Side-chain substitutions in a minibinder against a Paenibacillus prophage protein

The binder covers a patch of strands and loops on a prophage protein from Paenibacillus, where exposed isoleucines and aromatic rings lie among mostly acidic side chains. Nothing here has been measured: structures and outcomes alike are computed.

Target sequence: MKKRGLTCEIPNERGRFLGDLLQPFDTAAYDWYNGGEEAYFCNEEIITDPLFPNQLFDMDGVVLKDIVENNEYYIIFADLKAFPKGTKVVNVQTYEEYVKSDCQFVLIIVDCVYAAVYCKDQDKLAELYLNAQSQGYSNVQYTTDENDFRTRLSAW

Starting minibinder, 67 residues: MSEKEKRQLARIAAAAKQFIAENDKYIEELENGESYSSEEIAEQGRRVSRFFRNFVALVDYYKKFFN

Folding the sequences together gives this model.
Amino acid sequence: MKKRGLTCEIPNERGRFLGDLLQPFDTAAYDWYNGGEEAYFCNEEIITDPLFPNQLFDMDGVVLKDIVENNEYYIIFADLKAFPKGTKVVNVQTYEEYVKSDCQFVLIIVDCVYAAVYCKDQDKLAELYLNAQSQGYSNVQYTTDENDFRTRLSAW
Amino acid sequence: MSEKEKRQLARIAAAAKQFIAENDKYIEELENGESYSSEEIAEQGRRVSRFFRNFVALVDYYKKFFN
């Protein structure tokens, strides 16, 4: 049974949950599509600036890693898709498009709590699954060909 | 009211204005459906839903930490 990814529920609060979810993934080694608009830096409970300044649609993974690992933020929506360096970064919107593209990894957060991850590398997916469990997130489940009913691979 | 609270309320107000603007655009597209593709209208509906939920989340955050 082929595994596509995982789902889980992160806490509805400020934190470092993008960096925590991505911890086993080699984020800096990729270029990223950024479709997420609704995540904000936090300082002493205060929601401040958007997490991804200038609406970057094509982001170096070194920049992404630095932002999500070294800050505290509140996530309402996020939409992040990883492409090998030197390939074209595009907005994949369906599982079929993802499979046919160079995209290797998808991280979507919706409604502050619902996380969906897709990862083509099966060993890395197993690491991501164990990491999500070790973080204590709720309802950590594999997504398979048989149980994936998501119609859009997008936070929109 | 503290400056911190004023800033958070201003962000909530901005989110409300954005939701209203997107909702008005959606209503216009529905009323003039022959001028828009079905995909354009569906995309606008998704924008309305996302910005409504963003507004609600900001209100809930304010209530949790500043109420």

The binder's first helix meets the target around Ile46, Ile47 and Thr48. Its second runs from target Arg152 and Trp156, across Phe77, Ile76 and Tyr40, to Glu45. Each mutant is made from, and compared with, the working design, meaning the best so far.

The first mutant combines R7K and F65V. Binder Arg7 has no lasting partner, while Phe65 rests against target Glu45. Once both are introduced, the binder is predicted to bind more tightly. Lys7 forms a salt bridge with target Asp49, and Val65 only grazes Glu45 and Ile46. The new charge pair is a plausible reason, though the two effects cannot be separated. Both substitutions enter the working design.

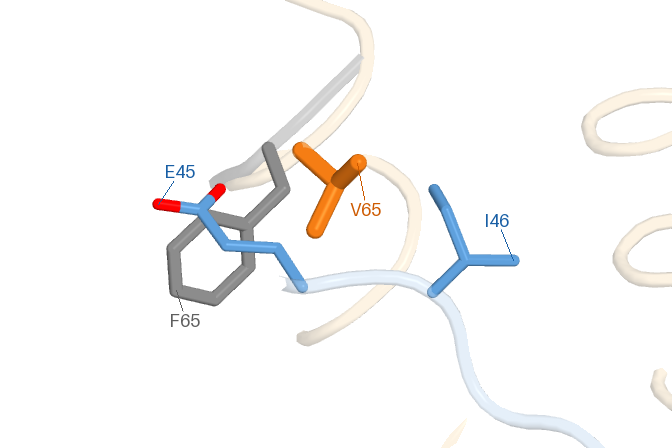
F65V beside target Glu45 and Ile46, with the old side chain gray, the new one orange and target residues blue. Throughout, dashed lines are the polar contacts of just the one model drawn; a bond that most other predictions lack is treated as absent in the text.

Next come F51S and Y61G. Binder Phe51 contacts target Trp156 in the starting model, and Tyr61 lies against target Glu45, Ile47 and Tyr74, hydrogen-bonding to the Glu45 backbone. The pair is expected to impair binding severely. No reliable complex emerges, perhaps because two rings are lost and glycine also loosens the helix.

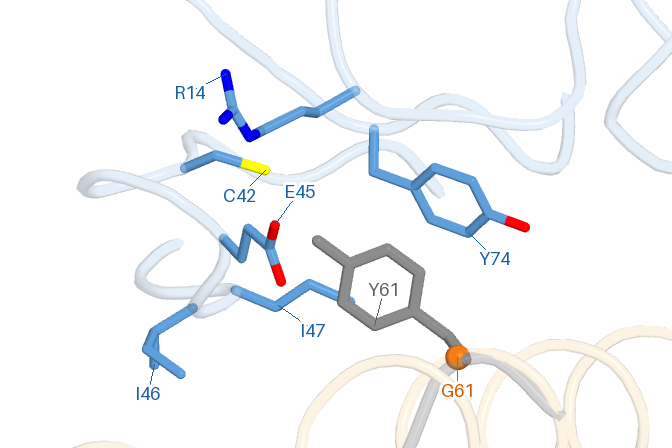
Y61G overlaid on the earlier pose, near target Glu45, Ile47 and Tyr74.

R11I and R50Y replace two binder arginines. Arg11 touches target Tyr40 and Ile47 and hydrogen-bonds to the Thr48 backbone. Arg50 pairs with target Glu38, lies on Phe77 and Trp156, and bonds to the Ala155 backbone. In the modelled complex, this is an affinity-enhancing change. Ile11 fits against the same three residues, while Tyr50 keeps all four partners and hydrogen-bonds to Glu38. Binder Glu43 also gains a salt bridge to target Arg152. Less polar side chains may suit these hydrophobic patches, and both are kept.

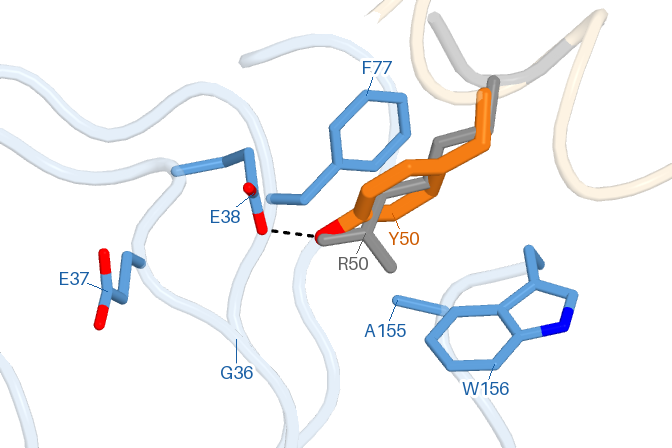
R50Y among target Glu38, Phe77, Ala155 and Trp156.

K7R is paired with L58H. Binder Lys7 now contacts target Thr48 as well as Asp49, and Leu58 sits on target Tyr40 and Ile76. With these in place, the binder becomes far weaker in the prediction and has no dependable pose. The starting design accommodated Arg7, so I suspect the polar histidine on a hydrophobic surface, though it is not tested alone.

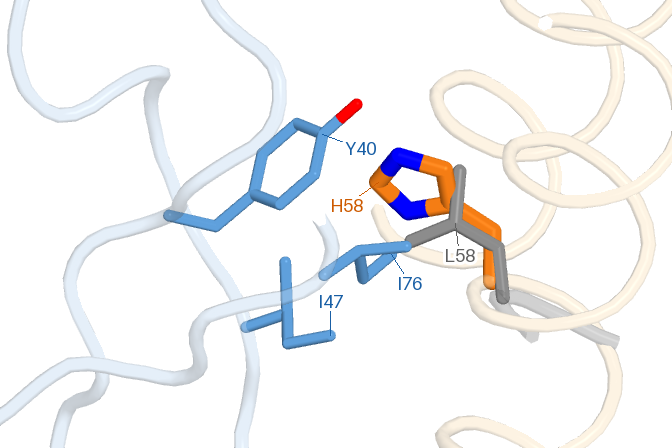
L58H overlaid on the earlier pose, facing target Tyr40, Ile47 and Ile76.

Q8W and L58Y alter both helices. Binder Gln8 lies along target Ile46 and Ile47, bonding to the latter's backbone, while Leu58 covers target Tyr40 and Ile76. These substitutions are predicted to impair binding greatly, leaving no trustworthy placement. Either ring may be too bulky for its site.

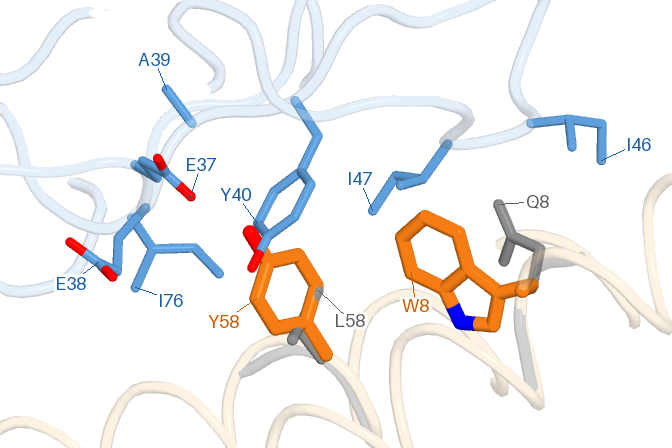
Q8W and L58Y overlaid on the earlier pose, with target Tyr40, Ile46, Ile47 and Ile76.

K4M and N54L replace binder Lys4, which touches target Ile46, and Asn54, nestled among target Glu38, Ile76 and Phe77. The variant is computed to be strongly affinity-reducing, and its geometry is uncertain. Leucine might suit the two hydrophobic neighbours, but it could cover the Glu38 carboxylate without offering a hydrogen bond.

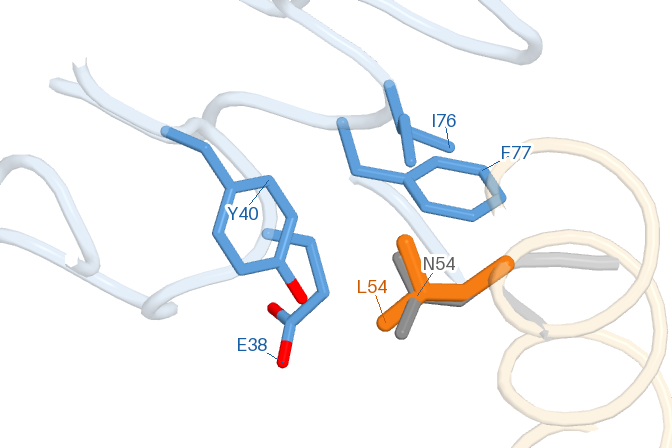
N54L overlaid on the earlier pose, amid target Glu38, Tyr40, Ile76 and Phe77.

The next mutant carries A57E and K64R. Binder Ala57 sits against target Ile76, and Lys64 just brushes target Asn12. Once they are introduced, predicted binding becomes much weaker, with no convincing complex. A glutamate could crowd Ile76 and bring negative charge to an already acidic surface, although Arg64 may contribute.

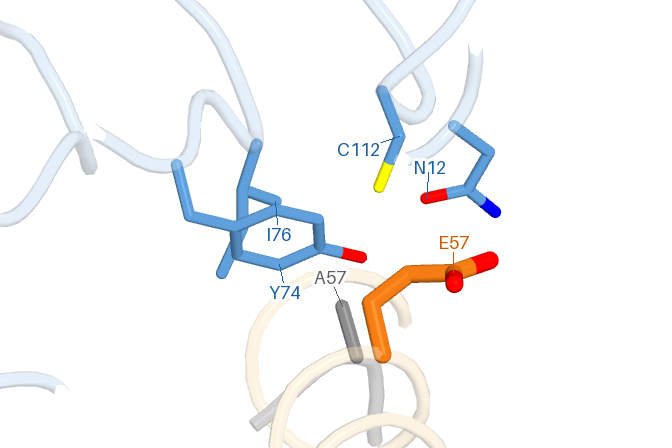
A57E near target Asn12, Tyr74, Ile76 and Cys112.

L58A and Y61Q change neighbouring turns of the second helix, where Leu58 meets target Tyr40 and Ile76, and Tyr61 meets target Glu45, Ile47 and Tyr74. They are expected to impair binding badly. The binder finds no settled position, plausibly because alanine and glutamine leave too much hydrophobic surface uncovered.

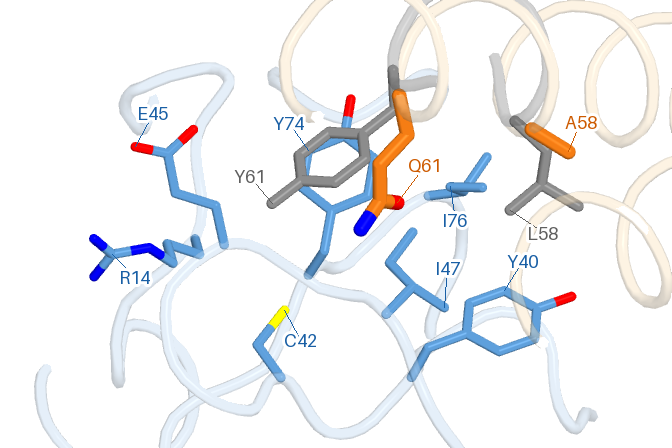
L58A and Y61Q overlaid on the earlier pose, with target Tyr40, Ile47, Tyr74 and Ile76.

R46Q comes with Y61E. Binder Arg46 leans on target Trp156 and the like-charged Arg152, while Tyr61 occupies its site beside target Glu45. The predicted change is sharply affinity-reducing, with no reliable contacts to inspect. Any relief of repulsion near Arg152 may be outweighed by losing the ring and setting one glutamate against another.

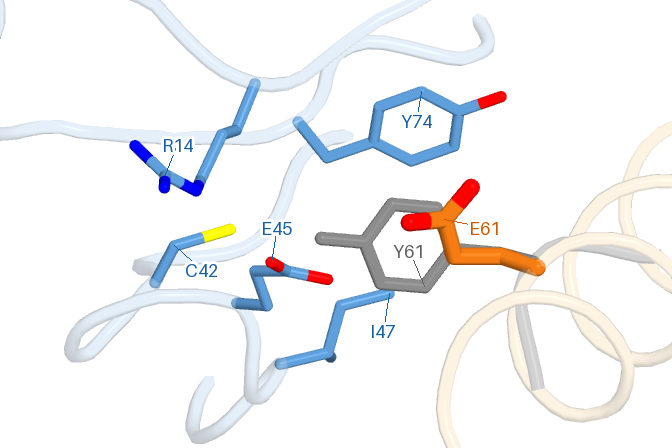
Y61E overlaid on the earlier pose, beside target Glu45, Ile47 and Tyr74.

Y50K and F51K replace adjacent binder rings. Tyr50 spans target Glu38, Phe77, Ala155 and Trp156, whereas Phe51 now only skims Glu38. With both introduced, the modelled binder is neither appreciably tighter nor weaker. Both lysines form salt bridges with Glu38, and Lys50 still lies along Phe77 and Trp156. Binder Lys4 gains a salt bridge to target Glu44, but binder Arg47 and Asn54 lose touch with Trp156 and Phe77, respectively. New charge pairs seem to offset lost packing, and the working design stays unchanged.

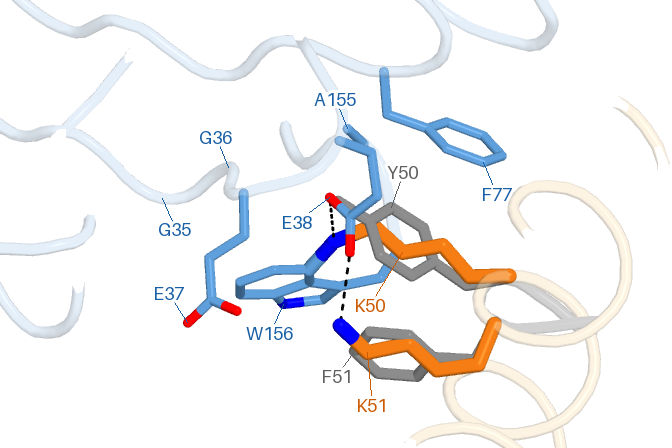
Y50K and F51K with target Glu38, Phe77, Ala155 and Trp156.

K7T and N54Y follow. Binder Lys7 contacts target Thr48 and Asp49, and Asn54 contacts target Glu38, Ile76 and Phe77. The pair is predicted to impair binding heavily. The binder adopts a different pose, with Thr7 on target Ile46 and Tyr54 against target Tyr40, Thr48, Asp49 and Pro50, bonding to the Thr48 backbone. Tyrosine may not fit the asparagine's site, and the Lys7 salt bridge is gone too.

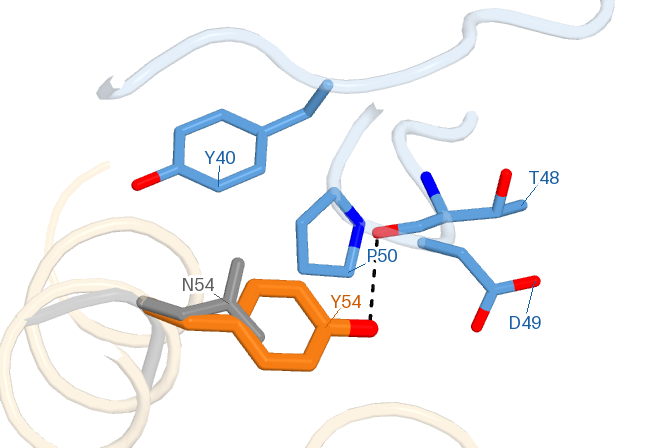
N54Y near target Tyr40, Thr48, Asp49 and Pro50, with the old binder overlaid on the new pose.

Y50S, F51I and N54A alter the three binder residues around target Glu38, which between them also reach Ile76, Phe77, Ala155 and Trp156. This variant is modelled as strongly affinity-reducing and cannot be placed with confidence. Serine and alanine are probably too short to maintain that packing.

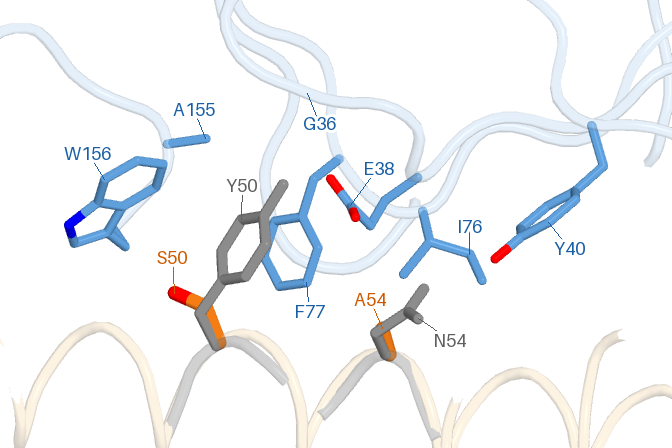
Y50S and N54A overlaid on the earlier pose, with target Glu38, Ile76, Phe77 and Trp156.

I11S and N54R replace binder Ile11, on target Tyr40, Ile47 and Thr48, and again Asn54, beside target Glu38. Once they are made, the binder is expected to be far weaker, and no clear pose results. Arginine could in principle pair with Glu38, but it may be too large here, while serine gives up hydrophobic contact.

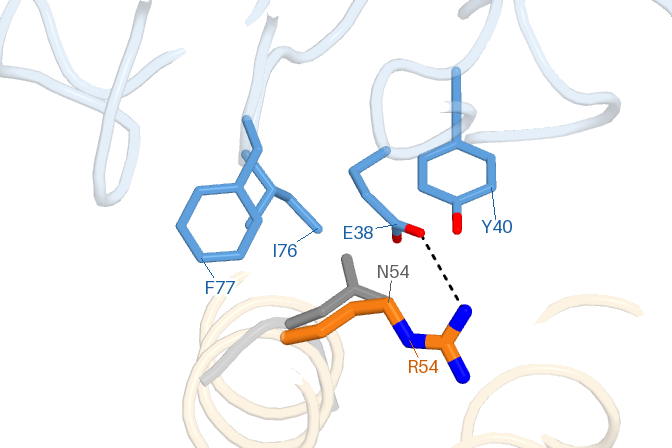
N54R among target Glu38, Tyr40, Ile76 and Phe77.

A57R and Y61K put positive charges where binder Ala57 touches target Ile76 and Tyr61 touches target Glu45, Ile47 and Tyr74. They are computed to impair binding severely, leaving the complex undefined. Complementing the target's acidity apparently cannot replace a close fit.

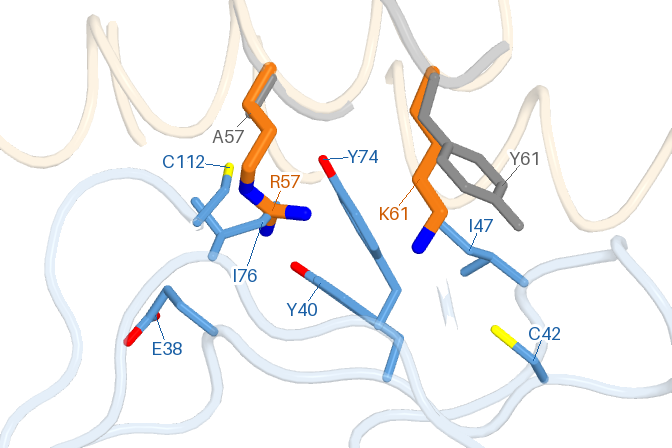
A57R and Y61K overlaid on the earlier pose, with target Ile47, Tyr74 and Ile76.

E29A, E43Q and V48A come together. Binder Glu29 and Val48 make no persistent target contact, while Glu43 pairs with target Arg152 and touches Trp156. The predicted change is affinity-enhancing. Gln43 stays on Trp156 without the salt bridge, and neither alanine engages the target, so the contacts do not explain the gain. Alanine may stabilize the helices. All three join the working design.

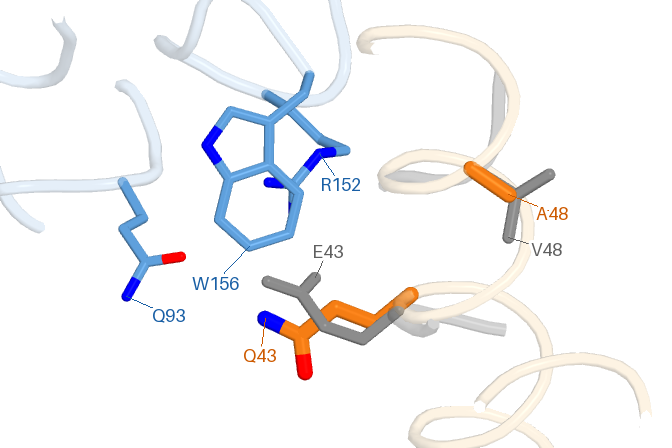
E43Q and V48A with target Gln93, Arg152 and Trp156.

F51M and R53E change binder Phe51, which grazes target Glu38, and Arg53, which lies on target Phe77 and forms a salt bridge with Asp111. With these introduced, predicted binding becomes far weaker, and no credible pose remains. Charge reversal beside Asp111 is a likely cause, though it is not separated from F51M.

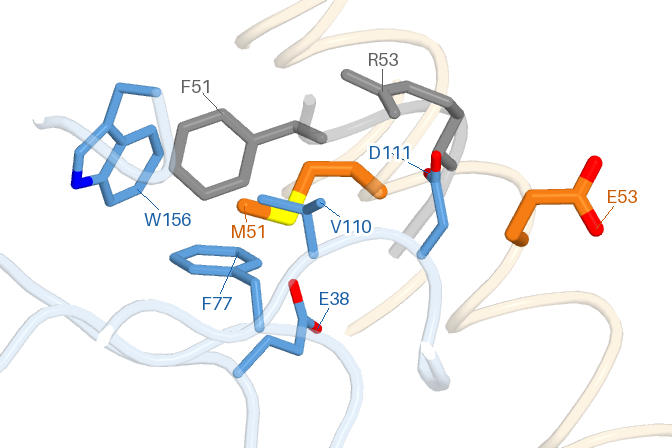
R53E and F51M near target Glu38, Phe77, Asp111 and Trp156.

The best design overall carries R7K, R11I, E29A, E43Q, V48A, R50Y and F65V. Its interface is confidently modelled, and it is predicted to bind far better than the start.

Final sequence: MSEKEKKQLAIIAAAAKQFIAENDKYIEALENGESYSSEEIAQQGRRASYFFRNFVALVDYYKKVFN

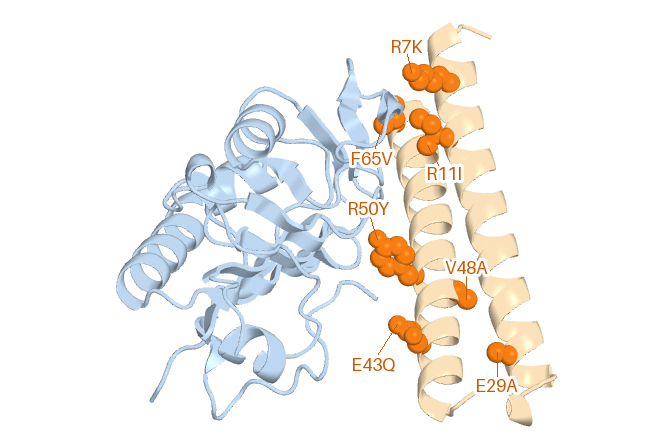
The final complex, with the target pale blue, the binder pale orange and side chains that differ from the start as orange spheres.

Since every mutant combines substitutions, single-position preferences are inferences. The predictions favor a second helix with a small Ala57 and an aliphatic Leu58 over target Ile76, an aromatic Tyr61 against target Ile47 and Tyr74, and a compact, polar Asn54, which hydrogen-bonds to target Tyr40 in the final model. Binder position 50 needs enough reach to cover target Phe77 and Trp156 and a polar tip for Glu38. Tyrosine serves, as does lysine alongside Lys51.

On the first helix, the predictions favor Gln8 bonding to the target Ile47 backbone and a hydrophobic Ile11 on target Tyr40. Positive charge belongs where it meets a particular carboxylate, as binder Lys7 and Arg53 do with target Asp49 and Asp111. The changes to avoid are acids facing the target's acids, charged or bulky side chains at binder positions 54, 57 and 58, and trimming Leu58 or Tyr61.